Mutating a nanobody against an RWD domain-containing protein

The starting design is a 112-residue nanobody modelled against a helical surface of an RWD domain-containing protein from the ananassae subgroup. All structures and binding outcomes here are computed, and none has been measured. Residues are numbered sequentially along each chain, with no antibody numbering scheme.

Target sequence: MNHETVQKSDAKMRSSELRTLEILGYPVRIVQSEPRFKVEVIVKSSNFDQVGSPDPRVGCTLLFTCPDQYPQAPPTVRIVKKRNFPDFLDLLMLTEFGRLKGSGRGRQQIVRMVTKARALVEQMARQMKKELRLFQDAEELDVL

Starting nanobody: EVQLVESGGGLVQAGGSLRLSCVASGITVSRSDLAWYRQPPGNERDWVATIAGRYILYADSVKGRFTVSRDNAKNTLYLQMNSLEPEDTATYYCWDYQRKIWGQGTLVTVSS

A model of the two together, with the target as the first chain:
Amino acid sequence: MNHETVQKSDAKMRSSELRTLEILGYPVRIVQSEPRFKVEVIVKSSNFDQVGSPDPRVGCTLLFTCPDQYPQAPPTVRIVKKRNFPDFLDLLMLTEFGRLKGSGRGRQQIVRMVTKARALVEQMARQMKKELRLFQDAEELDVL
Amino acid sequence: EVQLVESGGGLVQAGGSLRLSCVASGITVSRSDLAWYRQPPGNERDWVATIAGRYILYADSVKGRFTVSRDNAKNTLYLQMNSLEPEDTATYYCWDYQRKIWGQGTLVTVSS
């Protein structure tokens, strides 16, 4: 397989992966095609679009920069535009991305990282909702 | 200085239960962001659970079977492991997010 054929196959895999993310419901925006392919993927807790809900919303944007050899080489990823996103969650998410890079060569690494990020964001939102309810219950008992 | 010391590992039958302890010194467990990780033989360390403030998060593979908790009087973090499977066999480590330190680990072996 010559160099040009490998590059065309890799670009096709990237396009297919982004389509998969869109089918799964993630907003995807191509930021840059050259000199490095860059794409943003928005990750939100499920309550984000519930108008009038008091529940905390957790979210971020994942900015991926793909090397020329993607998916044989992993992307770099930055976590930006964070909402209700404590520092421990940043470190946890980056550690999980690092583990996925090691096991994901030749496969859809971006989809796997986005899916992991969504699971963590959703758990965090549930925990913040639970904390809010406990606070509200305590206020109701403190009527005297 | 700051130390995290895990204990409670051992050999257990599939379906069994085990409780791990992580005794901290030089830090206060109740004011620290802490986690359990595990390293299966020949593999990388995998995240298991995090406790930070009132927030508790679990990896999908252990959710519903494992429970993390604290004992502030003993300055100790616990991992209660129920319904153990052979795939849970690993060395289990405490992790402190702020100080970026690991304990030395405790081995859990789950037999069929």

The nanobody surrounds the target's Phe88 with Asp33 from CDR1, Thr50, Ala52, Tyr55 and Leu57 from CDR2, and Tyr97 from CDR3. CDR2 also runs along the target helix from Gln123 to Glu131. In the framework, Trp47 rests on target Leu92, Glu96 and Leu120, and Asp46 forms a salt bridge with target Arg99. Each mutant is compared with the parent sequence, the best nanobody so far.

The first mutant has glycine in place of Asp33 and aspartate in place of Tyr55. It ranks far lower, with no reliable pose. Tyr55 covers target Phe88, Met124, Gln127 and Met128 and hydrogen-bonds to Glu131. A short carboxylate would suit neither the hydrophobic residues nor the glutamate, and glycine also removes a side chain from beside Phe88.

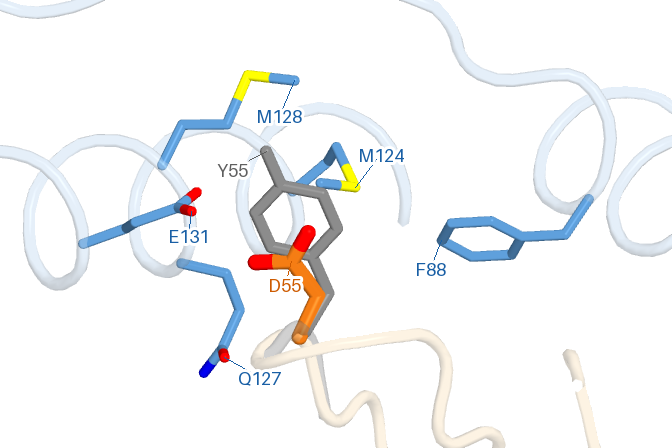
Aspartate in place of Tyr55, overlaid on the parent pose near target Phe88, Met124 and Glu131, with the old side chain gray, the new one orange and target residues blue. Each close-up shows one of several predicted models, with close polar atoms joined by dashes; a bond that most other predictions lack is treated as absent in the text.

With glycine in place of Thr50 and arginine in place of Tyr97, the modelled interface deteriorates sharply and the pose becomes uncertain. Both original residues touch target Phe88, and Tyr97 also meets Leu91 and Leu92. The mutations probably leave a gap and put a charge against this nonpolar patch.

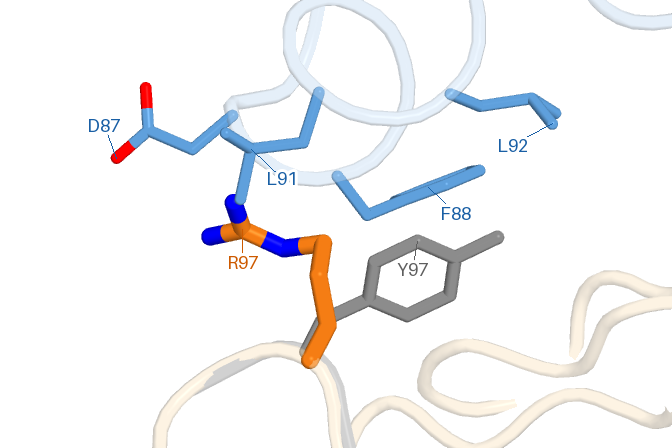
Arginine in place of Tyr97, overlaid on the parent pose near target Phe88, Leu91 and Leu92.

Leucine in place of Ala52, together with glycine in place of Arg54, makes the modelled interaction much weaker, and no dependable complex emerges. Ala52 sits against target Phe88, where leucine may be too large, while glycine gives up the side chain that meets target Glu131.

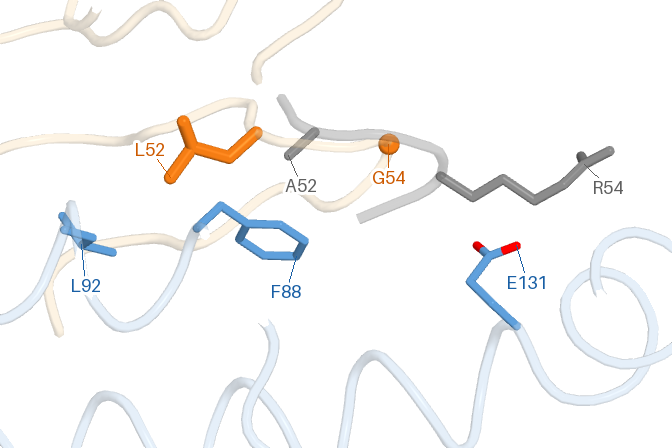
Leucine in place of Ala52 and glycine in place of Arg54, with target Phe88, Leu92 and Glu131.

The next mutant carries serine in place of Asp33 and phenylalanine in place of Leu57. It ranks far lower and cannot be placed with confidence. Both parent residues border target Phe88, and Leu57 also touches Gln123, so shrinking one and enlarging the other may spoil the fit.

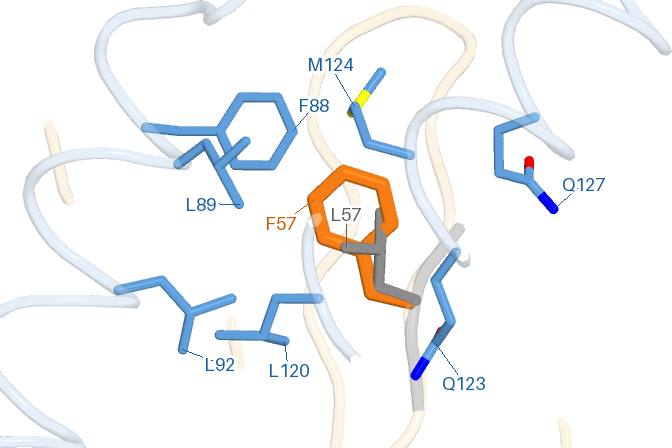
Phenylalanine in place of Leu57, overlaid on the parent pose near target Phe88, Leu92 and Gln123.

With glutamine in place of Ile56 and aspartate in place of Tyr58, the modelled interface improves. Before and after, these positions make backbone hydrogen bonds to target Gln127 and Gln123, respectively, so the contacts do not explain the gain. Such bonds can survive large changes of side chain. Both mutations enter the parent sequence.

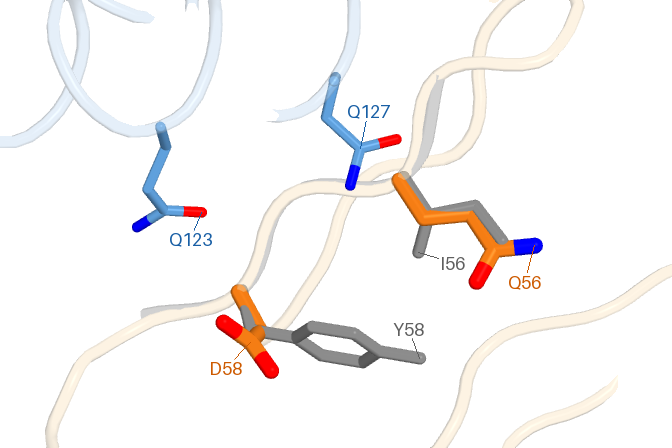
Glutamine in place of Ile56 and aspartate in place of Tyr58, with target Gln123 and Gln127.

Glutamate in place of Asp33 and glutamine in place of Leu57 give a far weaker modelled interaction, without a trustworthy pose. Glutamate keeps the charge but reaches farther, and glutamine turns a hydrophobic side chain polar. Either could be unwelcome beside target Phe88.

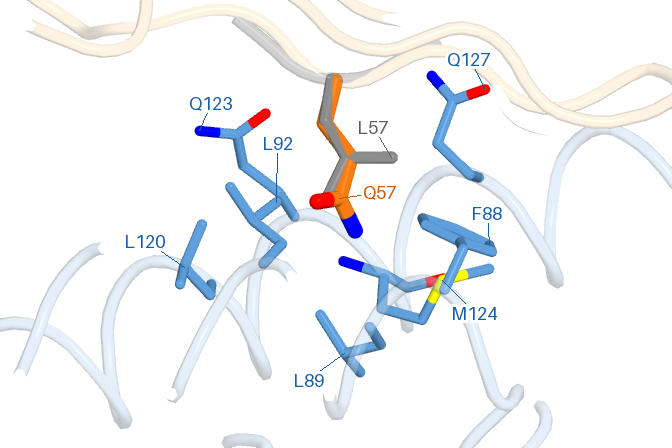
Glutamine in place of Leu57, overlaid on the parent pose near target Phe88, Leu92 and Gln123.

When the nanobody has leucine in place of Arg54 and isoleucine in place of Tyr55, the modelled interaction gets stronger. Leu54 still touches target Glu131. Ile55 keeps target Met124, Gln127 and Met128 but gives up Phe88 and Glu131, including the hydrogen bond, and the binder's Tyr37 loses contact with target Thr95. A compact hydrophobic group plausibly suits the methionines, although the lost contacts leave the gain unexplained. This mutant becomes the parent sequence.

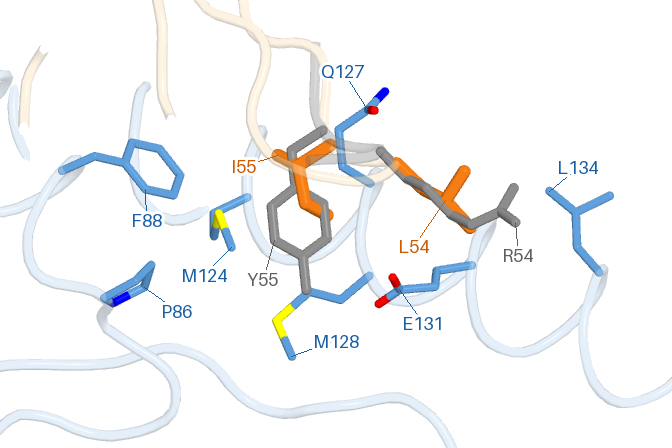
Leucine in place of Arg54 and isoleucine in place of Tyr55, with target Met124, Gln127, Met128 and Glu131.

A mutant with phenylalanine in place of Leu57 and tryptophan in place of Tyr97 ranks far lower. Leu57 now touches only target Gln123, whereas phenylalanine also reaches Phe88, Leu89, Leu92, Leu120 and Met124. Tryptophan keeps the tyrosine's partners. However, the binder's Trp47 loses target Leu120, and Gln56 loses its backbone bond to target Gln127. The larger rings may gain contacts by wedging their neighbors out of position.

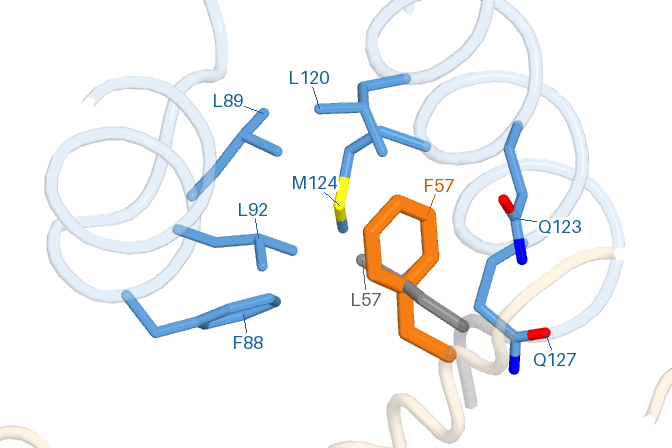
Phenylalanine in place of Leu57, with target Phe88, Leu92, Leu120 and Met124.

With glycine in place of Ala52 and valine in place of Leu57, the modelled interface deteriorates badly, and no pose is convincing. Both mutations trim a side chain, probably loosening the fit against target Phe88 and Gln123.

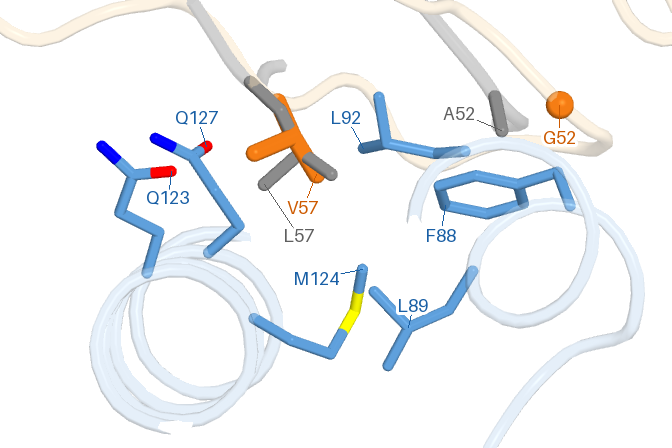
Glycine in place of Ala52 and valine in place of Leu57, with target Phe88 and Gln123.

Serine in place of Leu54 and methionine in place of Tyr97 leave the modelled interaction much weaker. Serine stays against target Glu131 and adds a hydrogen bond to it, but methionine retains only Phe88 and lets go of Leu91 and Leu92. The new bond probably cannot repay the lost hydrophobic cover.

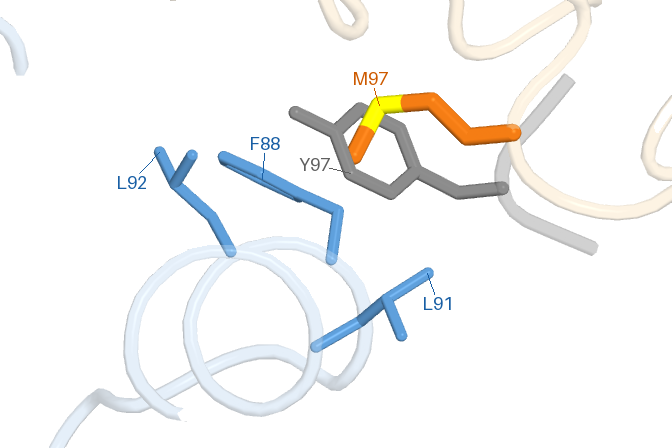
Methionine in place of Tyr97, with target Phe88, Leu91 and Leu92.

Another mutant restores tyrosine in place of Ile55 and isoleucine in place of Gln56, and it ranks about level with the parent sequence. Tyrosine regains target Phe88 and its hydrogen bond to Glu131, position 56 keeps its backbone bond, and the binder's Asp46 fits more closely against target Arg99. The tie suggests that either pair of residues serves here. The parent sequence stays unchanged.

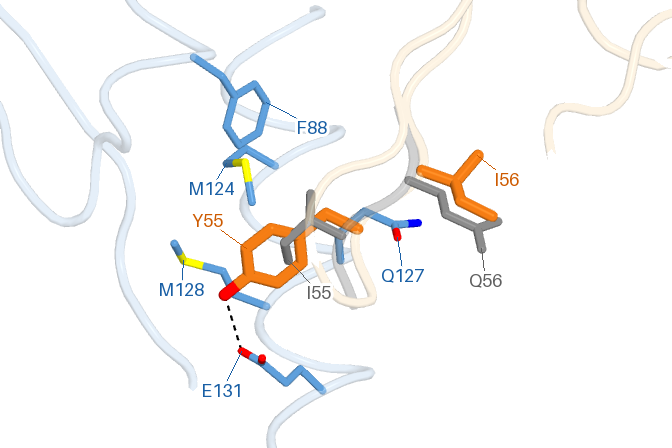
Tyrosine in place of Ile55 and isoleucine in place of Gln56, with target Phe88, Gln127 and Glu131.

Given proline in place of Leu54 and lysine in place of Tyr97, the nanobody ranks far lower and has no reliable placement. Proline may distort the loop beside target Glu131, while lysine brings a charge to the patch of target Phe88, Leu91 and Leu92 that the ring had covered.

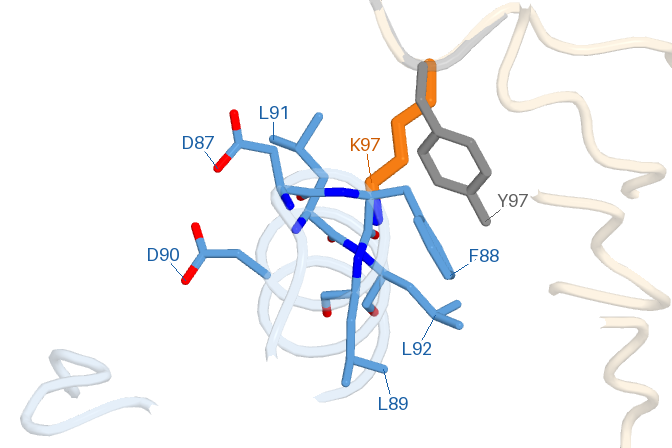
Lysine in place of Tyr97, overlaid on the parent pose near target Phe88, Leu91 and Leu92.

With tyrosine in place of Asp33 and leucine in place of Gln56, the modelled interaction gets far weaker. Tyr33 reaches target Leu91 as well as Phe88, but the pose shifts and the binder's Tyr97 loses Phe88. Leu56 only grazes target Gln127, without the backbone bond, and Ile55 takes over target Glu131 from Leu54. The new ring may be competing with Tyr97 for space.

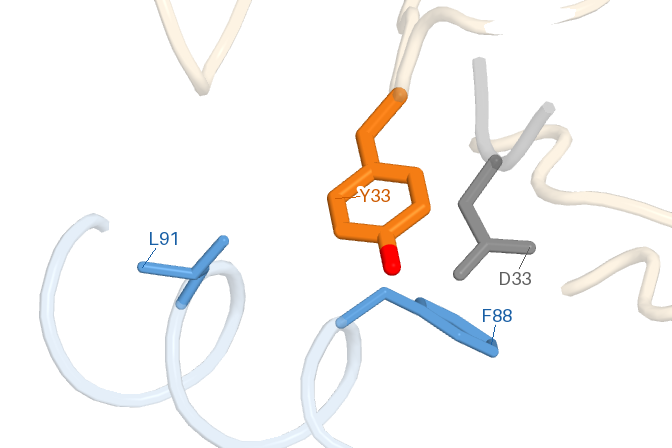
Tyrosine in place of Asp33, with target Phe88 and Leu91.

Phenylalanine in place of Ile55, with isoleucine in place of Gln56, ranks lower. The ring adds target Phe88 and Glu131 to the isoleucine's contacts, the backbone bond at position 56 holds, and the binder's Tyr37 regains target Thr95. This mutant differs from the one that tied only by the tyrosine hydroxyl, which suggests that a ring reaching Glu131 needs to hydrogen-bond with it.

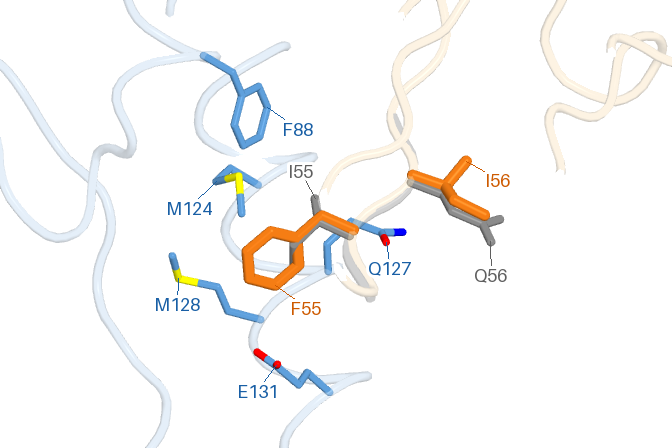
Phenylalanine in place of Ile55 and isoleucine in place of Gln56, with target Phe88, Gln127 and Glu131.

The modelled interface deteriorates greatly with arginine in place of Ala52 and glutamine in place of Ile55, and the pose is unresolved. Arginine probably crowds target Phe88, and a polar amide would be a poorer partner than isoleucine for target Met124 and Met128.

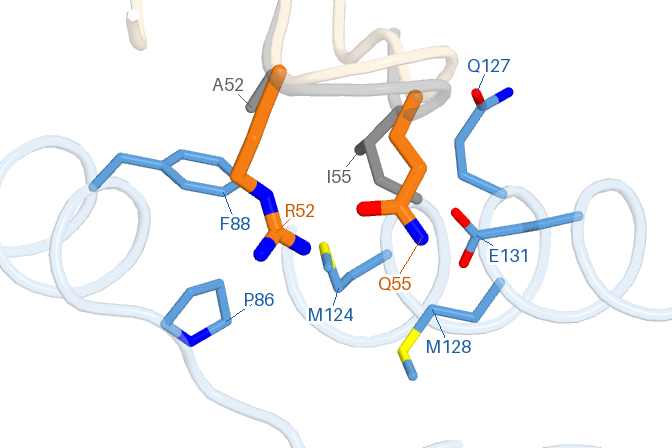
Arginine in place of Ala52 and glutamine in place of Ile55, overlaid on the parent pose near target Phe88, Met124 and Met128.

Valine in place of Asp33 and asparagine in place of Asp58 produce a mutant that ranks far lower, again without a credible pose. Each mutation removes a negative charge. Asparagine should still allow the backbone bond to target Gln123, so suspicion falls on the branched valine beside target Phe88, though neither mutation is tested alone.

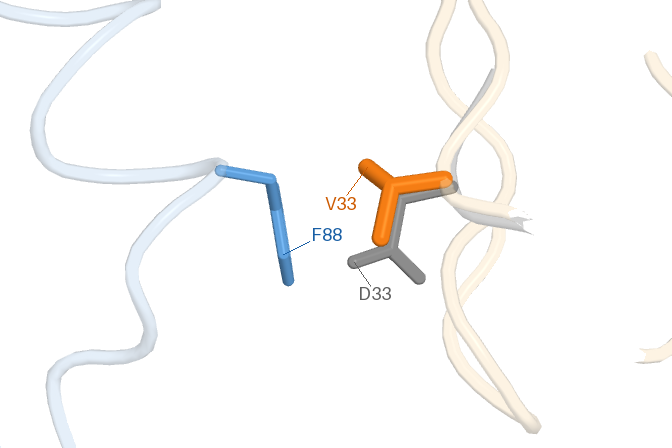
Valine in place of Asp33, overlaid on the parent pose beside target Phe88.

With tryptophan in place of Asp33 and phenylalanine in place of Ala52, the modelled interaction becomes much weaker and no secure pose is found. Both small residues touch target Phe88, and there is probably too little room for bulky rings.

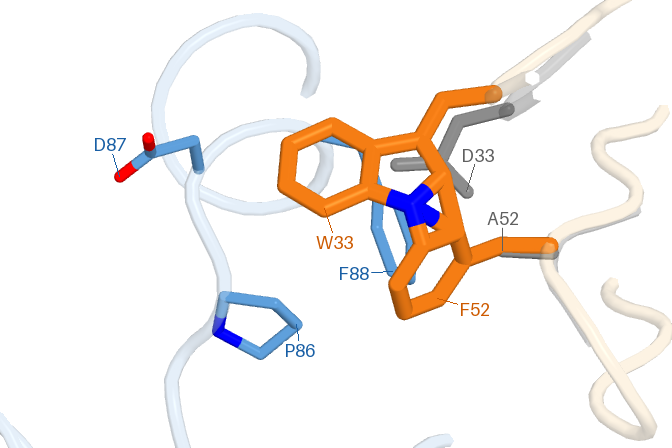
Tryptophan in place of Asp33 and phenylalanine in place of Ala52, overlaid on the parent pose near target Pro86, Asp87 and Phe88.

The best design overall carries Leu54, Ile55, Gln56 and Asp58, all in CDR2. It ranks far higher than the starting design, and its interface is predicted with confidence.

Final nanobody: EVQLVESGGGLVQAGGSLRLSCVASGITVSRSDLAWYRQPPGNERDWVATIAGLIQLDADSVKGRFTVSRDNAKNTLYLQMNSLEPEDTATYYCWDYQRKIWGQGTLVTVSS

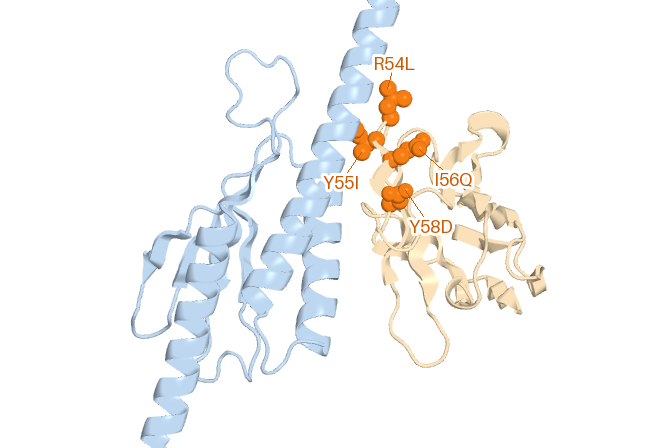
The final complex, with the target pale blue, the nanobody pale orange and the side chains that differ from the start as orange spheres.

The predictions favor a binder that fits closely around target Phe88, using small Asp33, Thr50 and Ala52, with Tyr97 extending over target Leu91 and Leu92 and a medium-sized Leu57 against target Gln123. Every mutant that alters one of these positions ranks far lower, although each carries two mutations. Added bulk, trimming to glycine and new positive charges are best avoided there. The best model also retains Trp47 on the target's hydrophobic surface and pairs Glu44 and Asp46 with target Arg99, though these positions are untested.

The predicted room for change lies along the target helix from Gln123 to Glu131. Leucine serves at binder position 54. Position 55 favors hydrophobic cover for target Met124 and Met128, from isoleucine or from a tyrosine that also bonds to Glu131, over phenylalanine or a small polar group. Positions 56 and 58 accept polar side chains, and their backbone hydrogen bonds to target Gln127 and Gln123 appear worth preserving.